# Mutating a minibinder against a bacterial Uma2 family endonuclease

The target was a bacterial Uma2 family endonuclease.

Target sequence: MDAALRWTIADLEVMPKVEGRRYEIIDGELYMSTQPHYHHQLTCNNVSFQLMSWDIKARIGQTVNAPGIIFADDDNVAPDVSWCSFKRLKDILRDDGKLHGAPELVIEVLSPGSTNELRDGKAKLKLYSRRGVEEYWILDWWSGRAEIYRRRFRQLRLVETLFKQDALTSPLLPGFTCRVADLFDYPSIELPETETPASKNTNGNNSKRKNQNGSTHK

Starting binder sequence: MEELEQFLENLLEKVQEDLKKVSEENLEKYVEEVIKILKDFFKENPNLSIYSPDEIQELEFIVIKIAAALFLKLGKKYKKYEKDFLEILKMVER

Backbone model:
């Protein structure tokens, strides 16, 4: 099989304009995502709150949600959360409002599914490793697990796997700490089952159907 | 579902190979043939609502890759066919 098409930022202009579709390019390969699960979004908010609470005290950098990062024409991503020191920000933020280089910390909130796991656990890990990211956190809202990668010998390596009972700290963020449980703190309310067209039968049939969860991608 | 996904993956691979060989004068006819194949495929598989949104998104992504490969080859002519592919994607989402 011959090599697949190599995608660049310019090629995104010809993409079919489907509402709610977002595209990333990693080493010339195209990735698509749709609206993420509510808990994915809550996890983004929770980690951003913990980091921003530290930011306003430390005053050495900024946390930003969903920043556009252009490493190159064929490496164009928007991670869920980033933290960048003001020192590095001066070097990489450009007048188009995007980062043209690696922030120190990148955070991805993993959605369930093998495609999402390969993207975040393999493709993005390689990307952030070769582009100079210092720490990469993968937050798995489904399992309540945090995988912490730190740069060792010029590449990102897994240094900790944390669970809800653990505290999260970082040498990038002196004095920062949060409970991993606080990252995965979601509403304790009873959620109704998602209805499908096939399950809406009003003519005497049992209308109970399987619960649909995790229908979104990051 | 795996059968549907495999058909579209095979079509994508065939399109990628064919685009290396198709002449400029035959390109639009080729694009029209791919559009017909896709429309016929989704007409013959109308019960997509039984699949999860994640499964449907996988099919959509393959269709989007096929469209993008054709559009890159078409250059400015891609706009002539954009509506056809949006129609196909609506057939997937229904």
């Amino acid at each position: 099989m011959d090599a697949a098409l190599r995608w660049t930022i310019a090629d995104l202009e010809v993409m079919p304009k489907v509402e709610g579709r977002r595209y990333e390019i990693i080493d010339g390969e195209l990735y698509m995502s749709t609206q993420p699960h509510y808990h994915h979004q809550l996890t983004c908010n929770n980690v951003s709150f913990q980091l921003m609470s530290w930011d306003i005290k430390a005053r050495i950098g900024q946390t930003v949600n969903a920043p556009g990062i252009i490493f190159a024409d064929d490496d164009n991503v928007a991670p869920d959360v980033s933290w960048c020191s003001f020192k590095r920000l001066k070097d990489i933020l450009r007048d188009d409002g995007k980062l043209h280089g690696a922030p120190e910390l990148v955070i991805e909130v993993l959605s369930p599914g093998s495609t999402n796991e390969l993207r975040d656990g393999k493709a993005k890990l390689k990307l952030y490793s070769r582009r100079g990211v210092e720490e990469y956190w993968i937050l798995d809202w489904w399992s309540g697990r945090a995988e912490i990668y730190r740069r060792r010998f010029r590449q990102l390596r897994l240094v900790e796997t944390l669970f809800k009972q653990d505290a999260l700290t970082s040498p990038l963020l002196p004095g920062f700490t949060c409970r991993v449980a606080d990252l995965f703190d979601y509403p304790s309310i009873e959620l109704p089952e998602t209805e499908t067209p096939a399950s809406k039968n009003t003519n005497g049939n049992n209308s109970k159907r399987k619960n649909q969860n995790g229908s979104t991608h990051k | 579902m795996e059968e549907l996904e495999q058909f579209l993956e095979n079509l994508l691979e065939k399109v990628q190979e064919d685009l290396k060989k198709v002449s400029e004068e035959n390109l639009e006819k080729y694009v029209e043939e791919v559009i017909k194949i896709l429309k016929d495929f989704f007409k013959e598989n109308p019960n997509l609502s039984i699949y999860s949104p994640d499964e449907i998104q996988e099919l959509e992504f393959i269709v989007i890759k096929i469209a993008a490969a054709l559009f890159l080859k078409l250059g400015k002519k891609y706009k002539k066919y954009e509506k056809d592919f949006l129609e196909i994607l609506k057939m997937v989402e229904r």

Every structure and effect described here came from comparing computer predictions, and none was measured.

## E82D and E93R

The first candidate changed two glutamates in binder helix 4. Their contacts were unknown, because the starting binder could not be placed reliably on the target. Predicted binding stayed about the same. The candidate's placement was also uncertain, and the starting design remained the parent sequence.

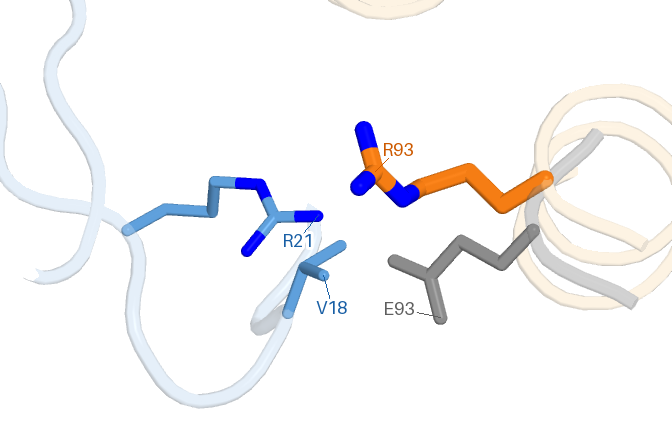
Binder mutation E93R with target V18 and R21, showing the old side chain in gray, the new one in orange and target residues in blue. Each close-up shows one of several predicted models, with close polar atoms joined by dashes; a bond that most other predictions lack is treated as absent in the text.

## Q16R and D54E

Binder Q16 in helix 1 and D54 in helix 3 had no assignable partners. For the Q16R and D54E variant, binding was expected to be on par with the parent's. No dependable binding mode emerged, and neither mutation was kept.

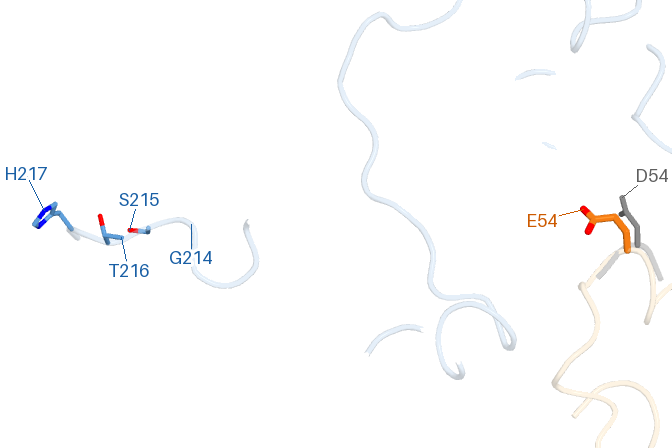
Binder mutation D54E with target G214, S215, T216 and H217.

## F71Q and L89M

This candidate replaced two hydrophobic binder residues of unknown contacts, F71 in helix 3 and L89 in helix 4. Its complex was predicted to be looser than the parent's. With no trustworthy structure to explain the decline, the pair was dropped.

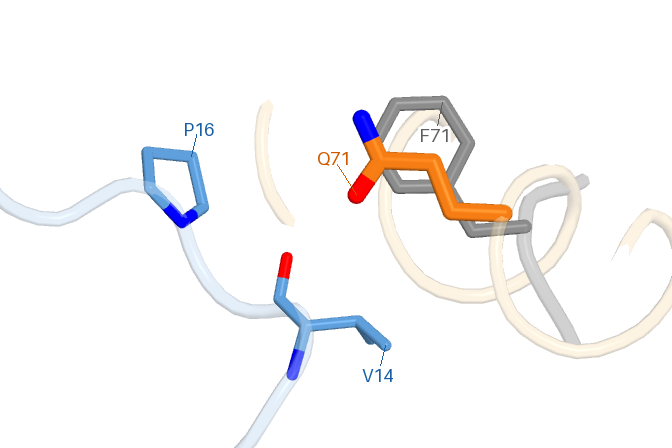
Binder mutation F71Q with target V14 and P16.

## A67F and L89R

Binder A67 in helix 3 became phenylalanine and L89 became arginine, both at sites without established partners. Introducing these mutations decreased predicted affinity. The binder's position remained unresolved, as did the cause, and both were discarded.

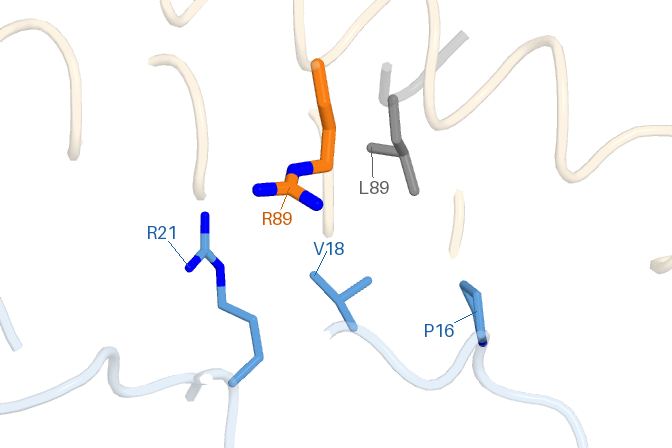
Binder mutation L89R with target P16, V18 and R21.

## I64Q and Y78R

Binder I64 in helix 3 and Y78 in helix 4 likewise had no known contacts. With I64Q and Y78R, predicted binding went up sharply, and the candidate became the parent sequence.

The binder now had a well-defined position. Its Q64 lay against target M15, V18 and Y23, and hydrogen-bonded to Y23 and the backbone of P16. Binder R78 rested on target V14. A glutamine amide can form hydrogen bonds that isoleucine cannot, which may have helped orient helix 3, although the two mutations were not tested separately.

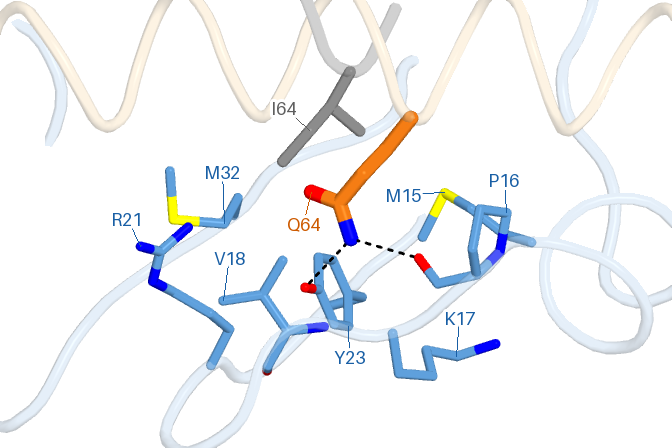
Binder mutation I64Q with target M15, P16, K17, V18, R21, Y23 and M32.

## L12Y and A67V

Binder L12 in helix 1 had touched target W7, and binder A67 had touched target P16. For the L12Y and A67V variant, binding was expected to be far weaker than the parent's.

Neither new residue held a lasting contact. The binder shifted, and its F61 left target Y23 and L30 for T115. The larger side chains may not have fitted the original arrangement, and both were rejected.

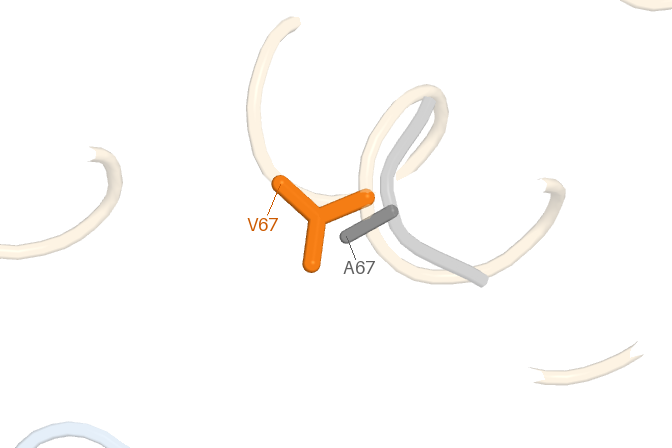
Binder mutation A67V in superimposed binders, with no target residue near enough to draw.

## E13R and D54E

Neither E13 in binder helix 1 nor D54 in helix 3 had engaged the target consistently. The complex bearing E13R and D54E was predicted to be tighter than the parent's, and both mutations were carried forward.

The new residues made no persistent contacts either, so contacts did not explain the gain. Reversing the charge at position 13 might have improved longer-range electrostatics, but its effect was not isolated.

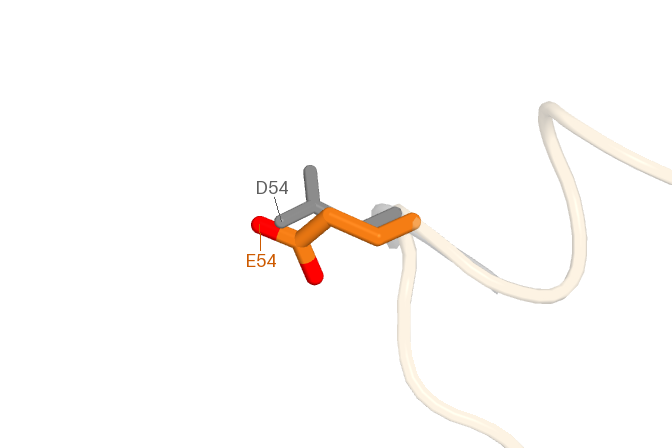
Binder mutation D54E, with no target residue near enough to draw.

## F61L, L72F and R78A

In binder helix 3, F61 had lain against target Y23, L30, Y31 and M32, and L72 against target A10. Binder R78 had touched target V14. Introducing the three mutations greatly decreased predicted affinity.

Binder L61 retained only target L30 and M32, binder F72 merely grazed target A10, D11 and V14, and binder A78 had no stable partner. Poorer packing at any of these sites could have been responsible. The parent sequence was retained.

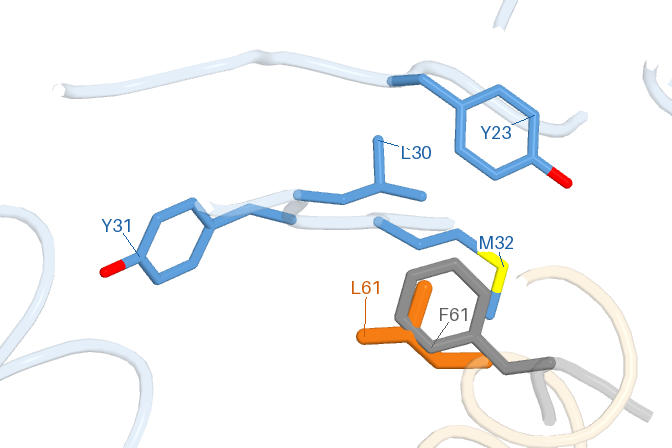
Binder mutation F61L with target Y23, L30, Y31 and M32.

## K65R and E93Y

Binder K65 in helix 3 had contacted target W7 and L30, while binder E93 had only brushed target V18. With K65R and E93Y, predicted binding fell steeply.

Binder R65 touched target W7, formed a salt bridge with D11 and hydrogen-bonded to the backbone of A4 and R6. Binder Y93 met target R21. However, the binder shifted, and its Q64 lost its hydrogen bond to target Y23. The attractive new contacts apparently came at the expense of the overall fit, and neither mutation was kept.

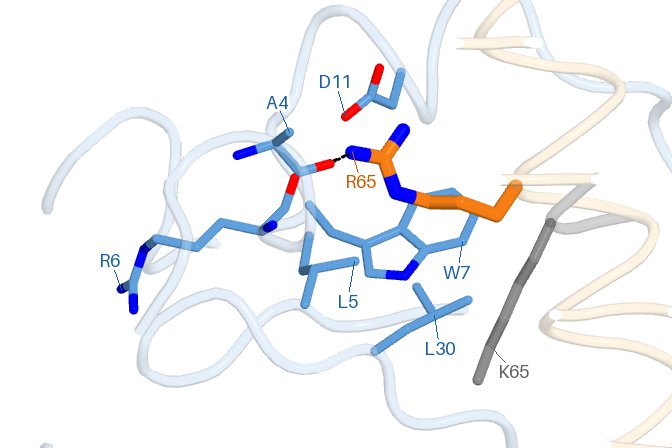
Binder mutation K65R with target A4, L5, R6, W7, D11 and L30.

## E60Q, Q64L and L72V

Binder E60 in helix 3 had formed a salt bridge with target R21. Binder Q64 had touched target M15 and hydrogen-bonded to Y23 and the P16 backbone, and binder L72 had touched target A10. The triple mutant's complex was predicted to be far looser than the parent's.

Binder Q60 hydrogen-bonded to target R21, and binder V72 met target D11. Binder L64 lay against target M15 and P16 but could not supply the amide's hydrogen bonds. That loss was a plausible cause, though not an isolated one, and all three mutations were dropped.

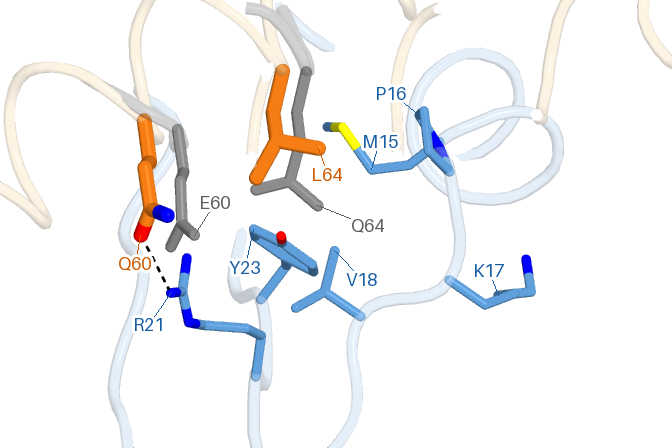
Binder mutations Q64L and E60Q with target M15, P16, K17, V18, R21 and Y23.

## K20R, F61Y and F71L

Binder K20 in helix 1 had lacked a regular partner. Binder F61 had covered target Y23, L30, Y31 and M32, and binder F71 had covered target V14 and P16. For this variant, binding was expected to be much weaker than the parent's.

In a shifted complex, binder R20 reached target D2, binder Y61 met target Y31 and T115, and binder L71 kept only target P16. Binder Q64 also lost its hydrogen bond to the target backbone. The added hydroxyl at 61 or the missing ring at 71 may have unsettled the hydrophobic packing. The candidate was set aside.

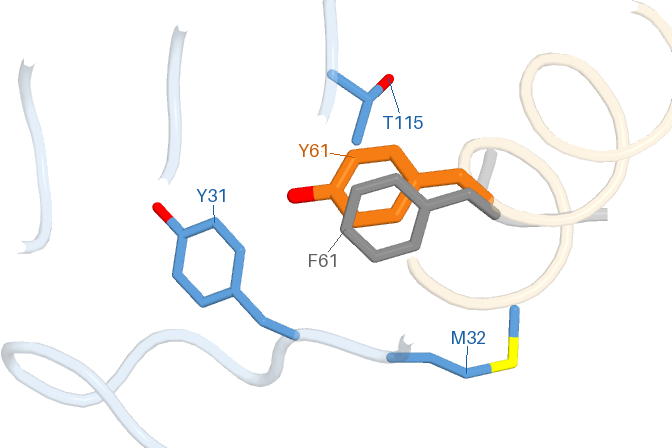
Binder mutation F61Y in superimposed binders, with target Y31, M32 and T115.

## E60I and L72I

Isoleucine replaced both binder E60, which had paired with target R21, and binder L72, which had touched target A10. The modelled complex was about as tight as the parent's.

Binder I60 made no sustained contact, while I72 reached target A10 and V14. Among other rearrangements, binder R13 gained a salt bridge with target D2. The bridge from position 60 therefore seemed dispensable, or at least open to compensation. The parent sequence stayed unchanged.

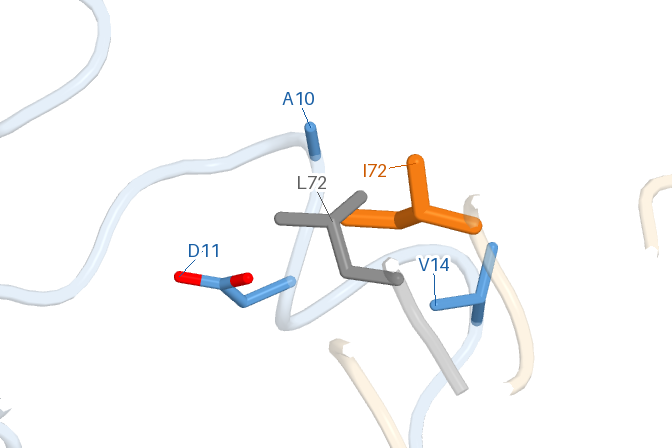
Binder mutation L72I with target A10, D11 and V14.

## E60Y and A67W

Aromatic residues replaced binder E60, the partner of target R21, and binder A67, which had sat against target P16. Introducing them greatly decreased predicted affinity.

The binder could no longer be placed with confidence, so its new contacts were unknown. Tryptophan may have been too large for the space alanine occupied, although the tyrosine could also have contributed. Both were rejected.

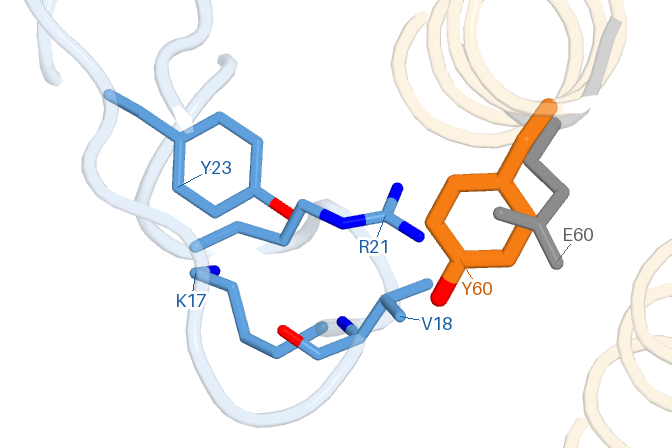
Binder mutation E60Y overlaid on the parent complex, with target K17, V18, R21 and Y23.

## L72I and R78K

Binder L72 had rested on target A10, and binder R78 on target V14. With the conservative mutations L72I and R78K, predicted binding went down.

Binder I72 touched target A10, D11 and V14, and binder K78 still reached V14, so the contacts offered no clear explanation. The earlier tolerance of L72I cast suspicion on R78K, but E60I might have masked a cost in that candidate. Neither mutation was retained.

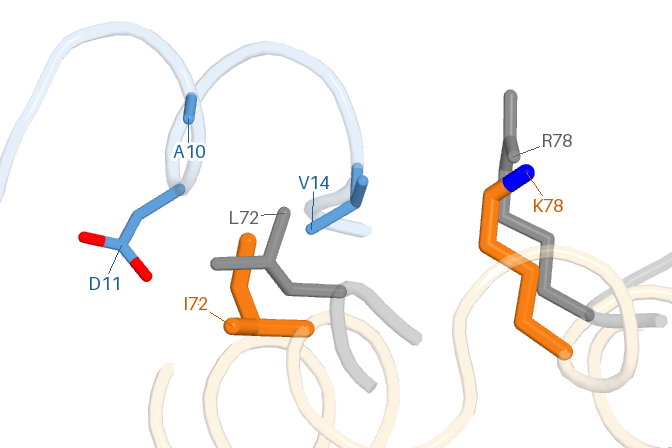
Binder mutations L72I and R78K with target A10, D11 and V14.

## E9I, E58Q and E82Q

This candidate replaced three binder glutamates that had lacked stable target contacts: E9 in helix 1, E58 in helix 3 and E82 in helix 4. Its binding was expected to be stronger than the parent's, and it became the parent sequence.

Binder I9 settled against target L5, binder L12 gained target A4 and L5, and binder R13 formed a salt bridge with target D2. Meanwhile, some packing against target Y23 and Y31 was lost. A more hydrophobic helix 1 probably suited the target's N-terminal segment, although removing negative charge at any of the three sites may also have helped.

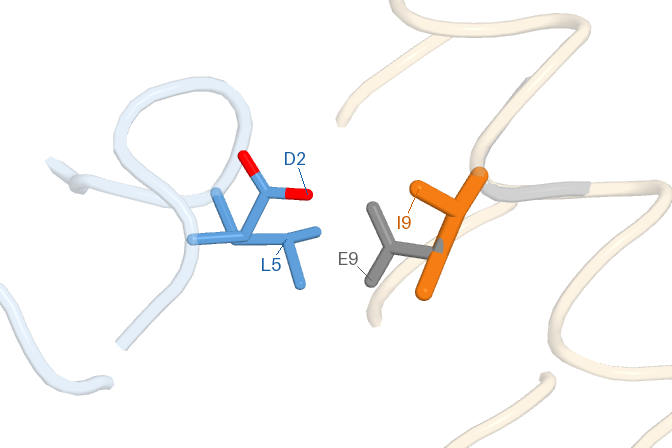
Binder mutation E9I in superimposed binders, with target D2 and L5.

## A67V and A68R

In binder helix 3, A67 had touched target P16, and its neighbor A68 had touched target D11. The complex bearing A67V and A68R was predicted to be far looser than the parent's.

The binder adopted a different orientation, in which neither new residue engaged the target consistently. Arginine might in principle have paired with target D11, but this face of the helix probably lay too close to the target to accept extra bulk. The pair was discarded.

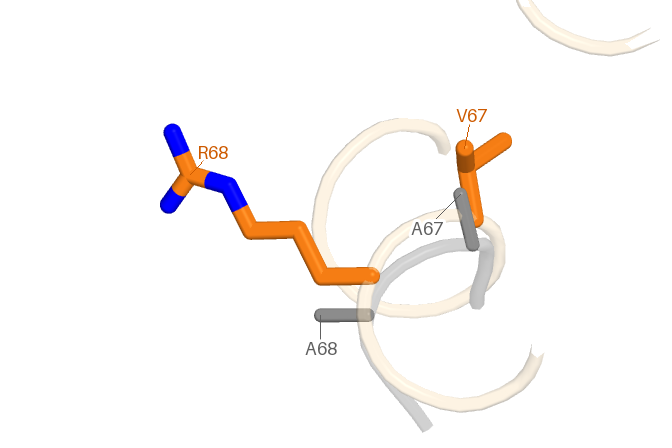
Binder mutations A68R and A67V in superimposed binders, with no target residue near enough to draw.

## F61P and K65Q

Binder F61 had rested on target L30 and M32. Binder K65 had lain along target L5, W7 and D11, forming a salt bridge with D11 and a hydrogen bond to the R6 backbone. Introducing F61P and K65Q sharply decreased predicted affinity.

No reliable binding mode remained. Proline probably distorted helix 3 as well as removing the aromatic ring, and neutral glutamine could not preserve the salt bridge. Either might have sufficed, and neither was kept.

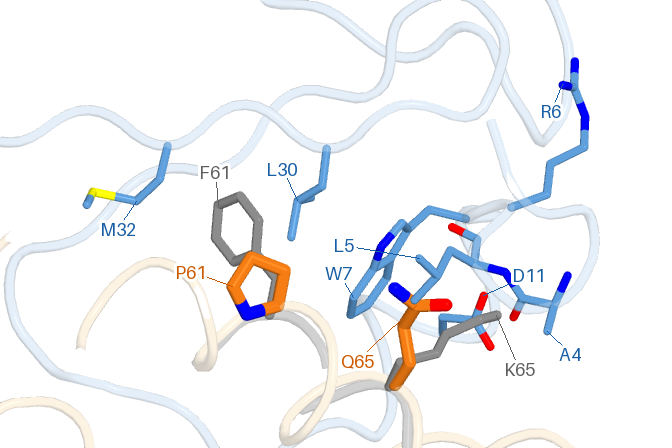
Binder mutations K65Q and F61P overlaid on the parent complex, with target A4, L5, R6, W7, D11, L30 and M32.

## The resulting design

The best design was the candidate that added E9I, E58Q and E82Q to the earlier I64Q, Y78R, E13R and D54E. It had a confidently modelled interface and was predicted to bind far better than the starting binder.

Final binder sequence: MEELEQFLINLLRKVQEDLKKVSEENLEKYVEEVIKILKDFFKENPNLSIYSPEEIQQLEFIVQKIAAALFLKLGKKRKKYQKDFLEILKMVER

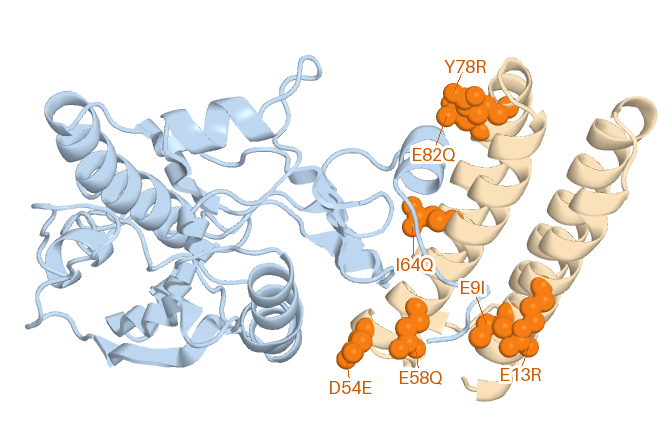
The whole final complex, with the target in pale blue, the binder in pale orange and side chains that differ from the start as orange spheres.

## What the predictions favored

Binder helix 3 carried the center of the interface. The predictions favored glutamine at 64, touching target M15 and hydrogen-bonding to Y23, and lysine at 65, lying along target L5 and W7 and pairing with D11. Around these, they favored phenylalanine at 61 against target L30 and M32, phenylalanine at 71 against target V14 and P16, and leucine at 72 against target A10 and V14. Small alanines suited positions 67 and 68, facing target P16 and D11 respectively.

On helix 1, the favored design offered aliphatic I9 and L12 to the target's A4 and L5 patch, positive R13 to target D2, and polar Q16 to the target's A4 backbone. On helix 4, it placed R78 against target V14, hydrophobic F85 and L89 against target P16, and acidic E93 beside target R21. Binder E60 also paired with R21, but appeared replaceable.

The predictions disfavored candidates that enlarged binder positions 67 or 68, replaced the phenylalanine at 61 or 71, removed the amide at 64, or exchanged K65 or R78, even for another basic residue. Because every candidate combined mutations, these preferences were inferences from combinations, and none was established for a position alone.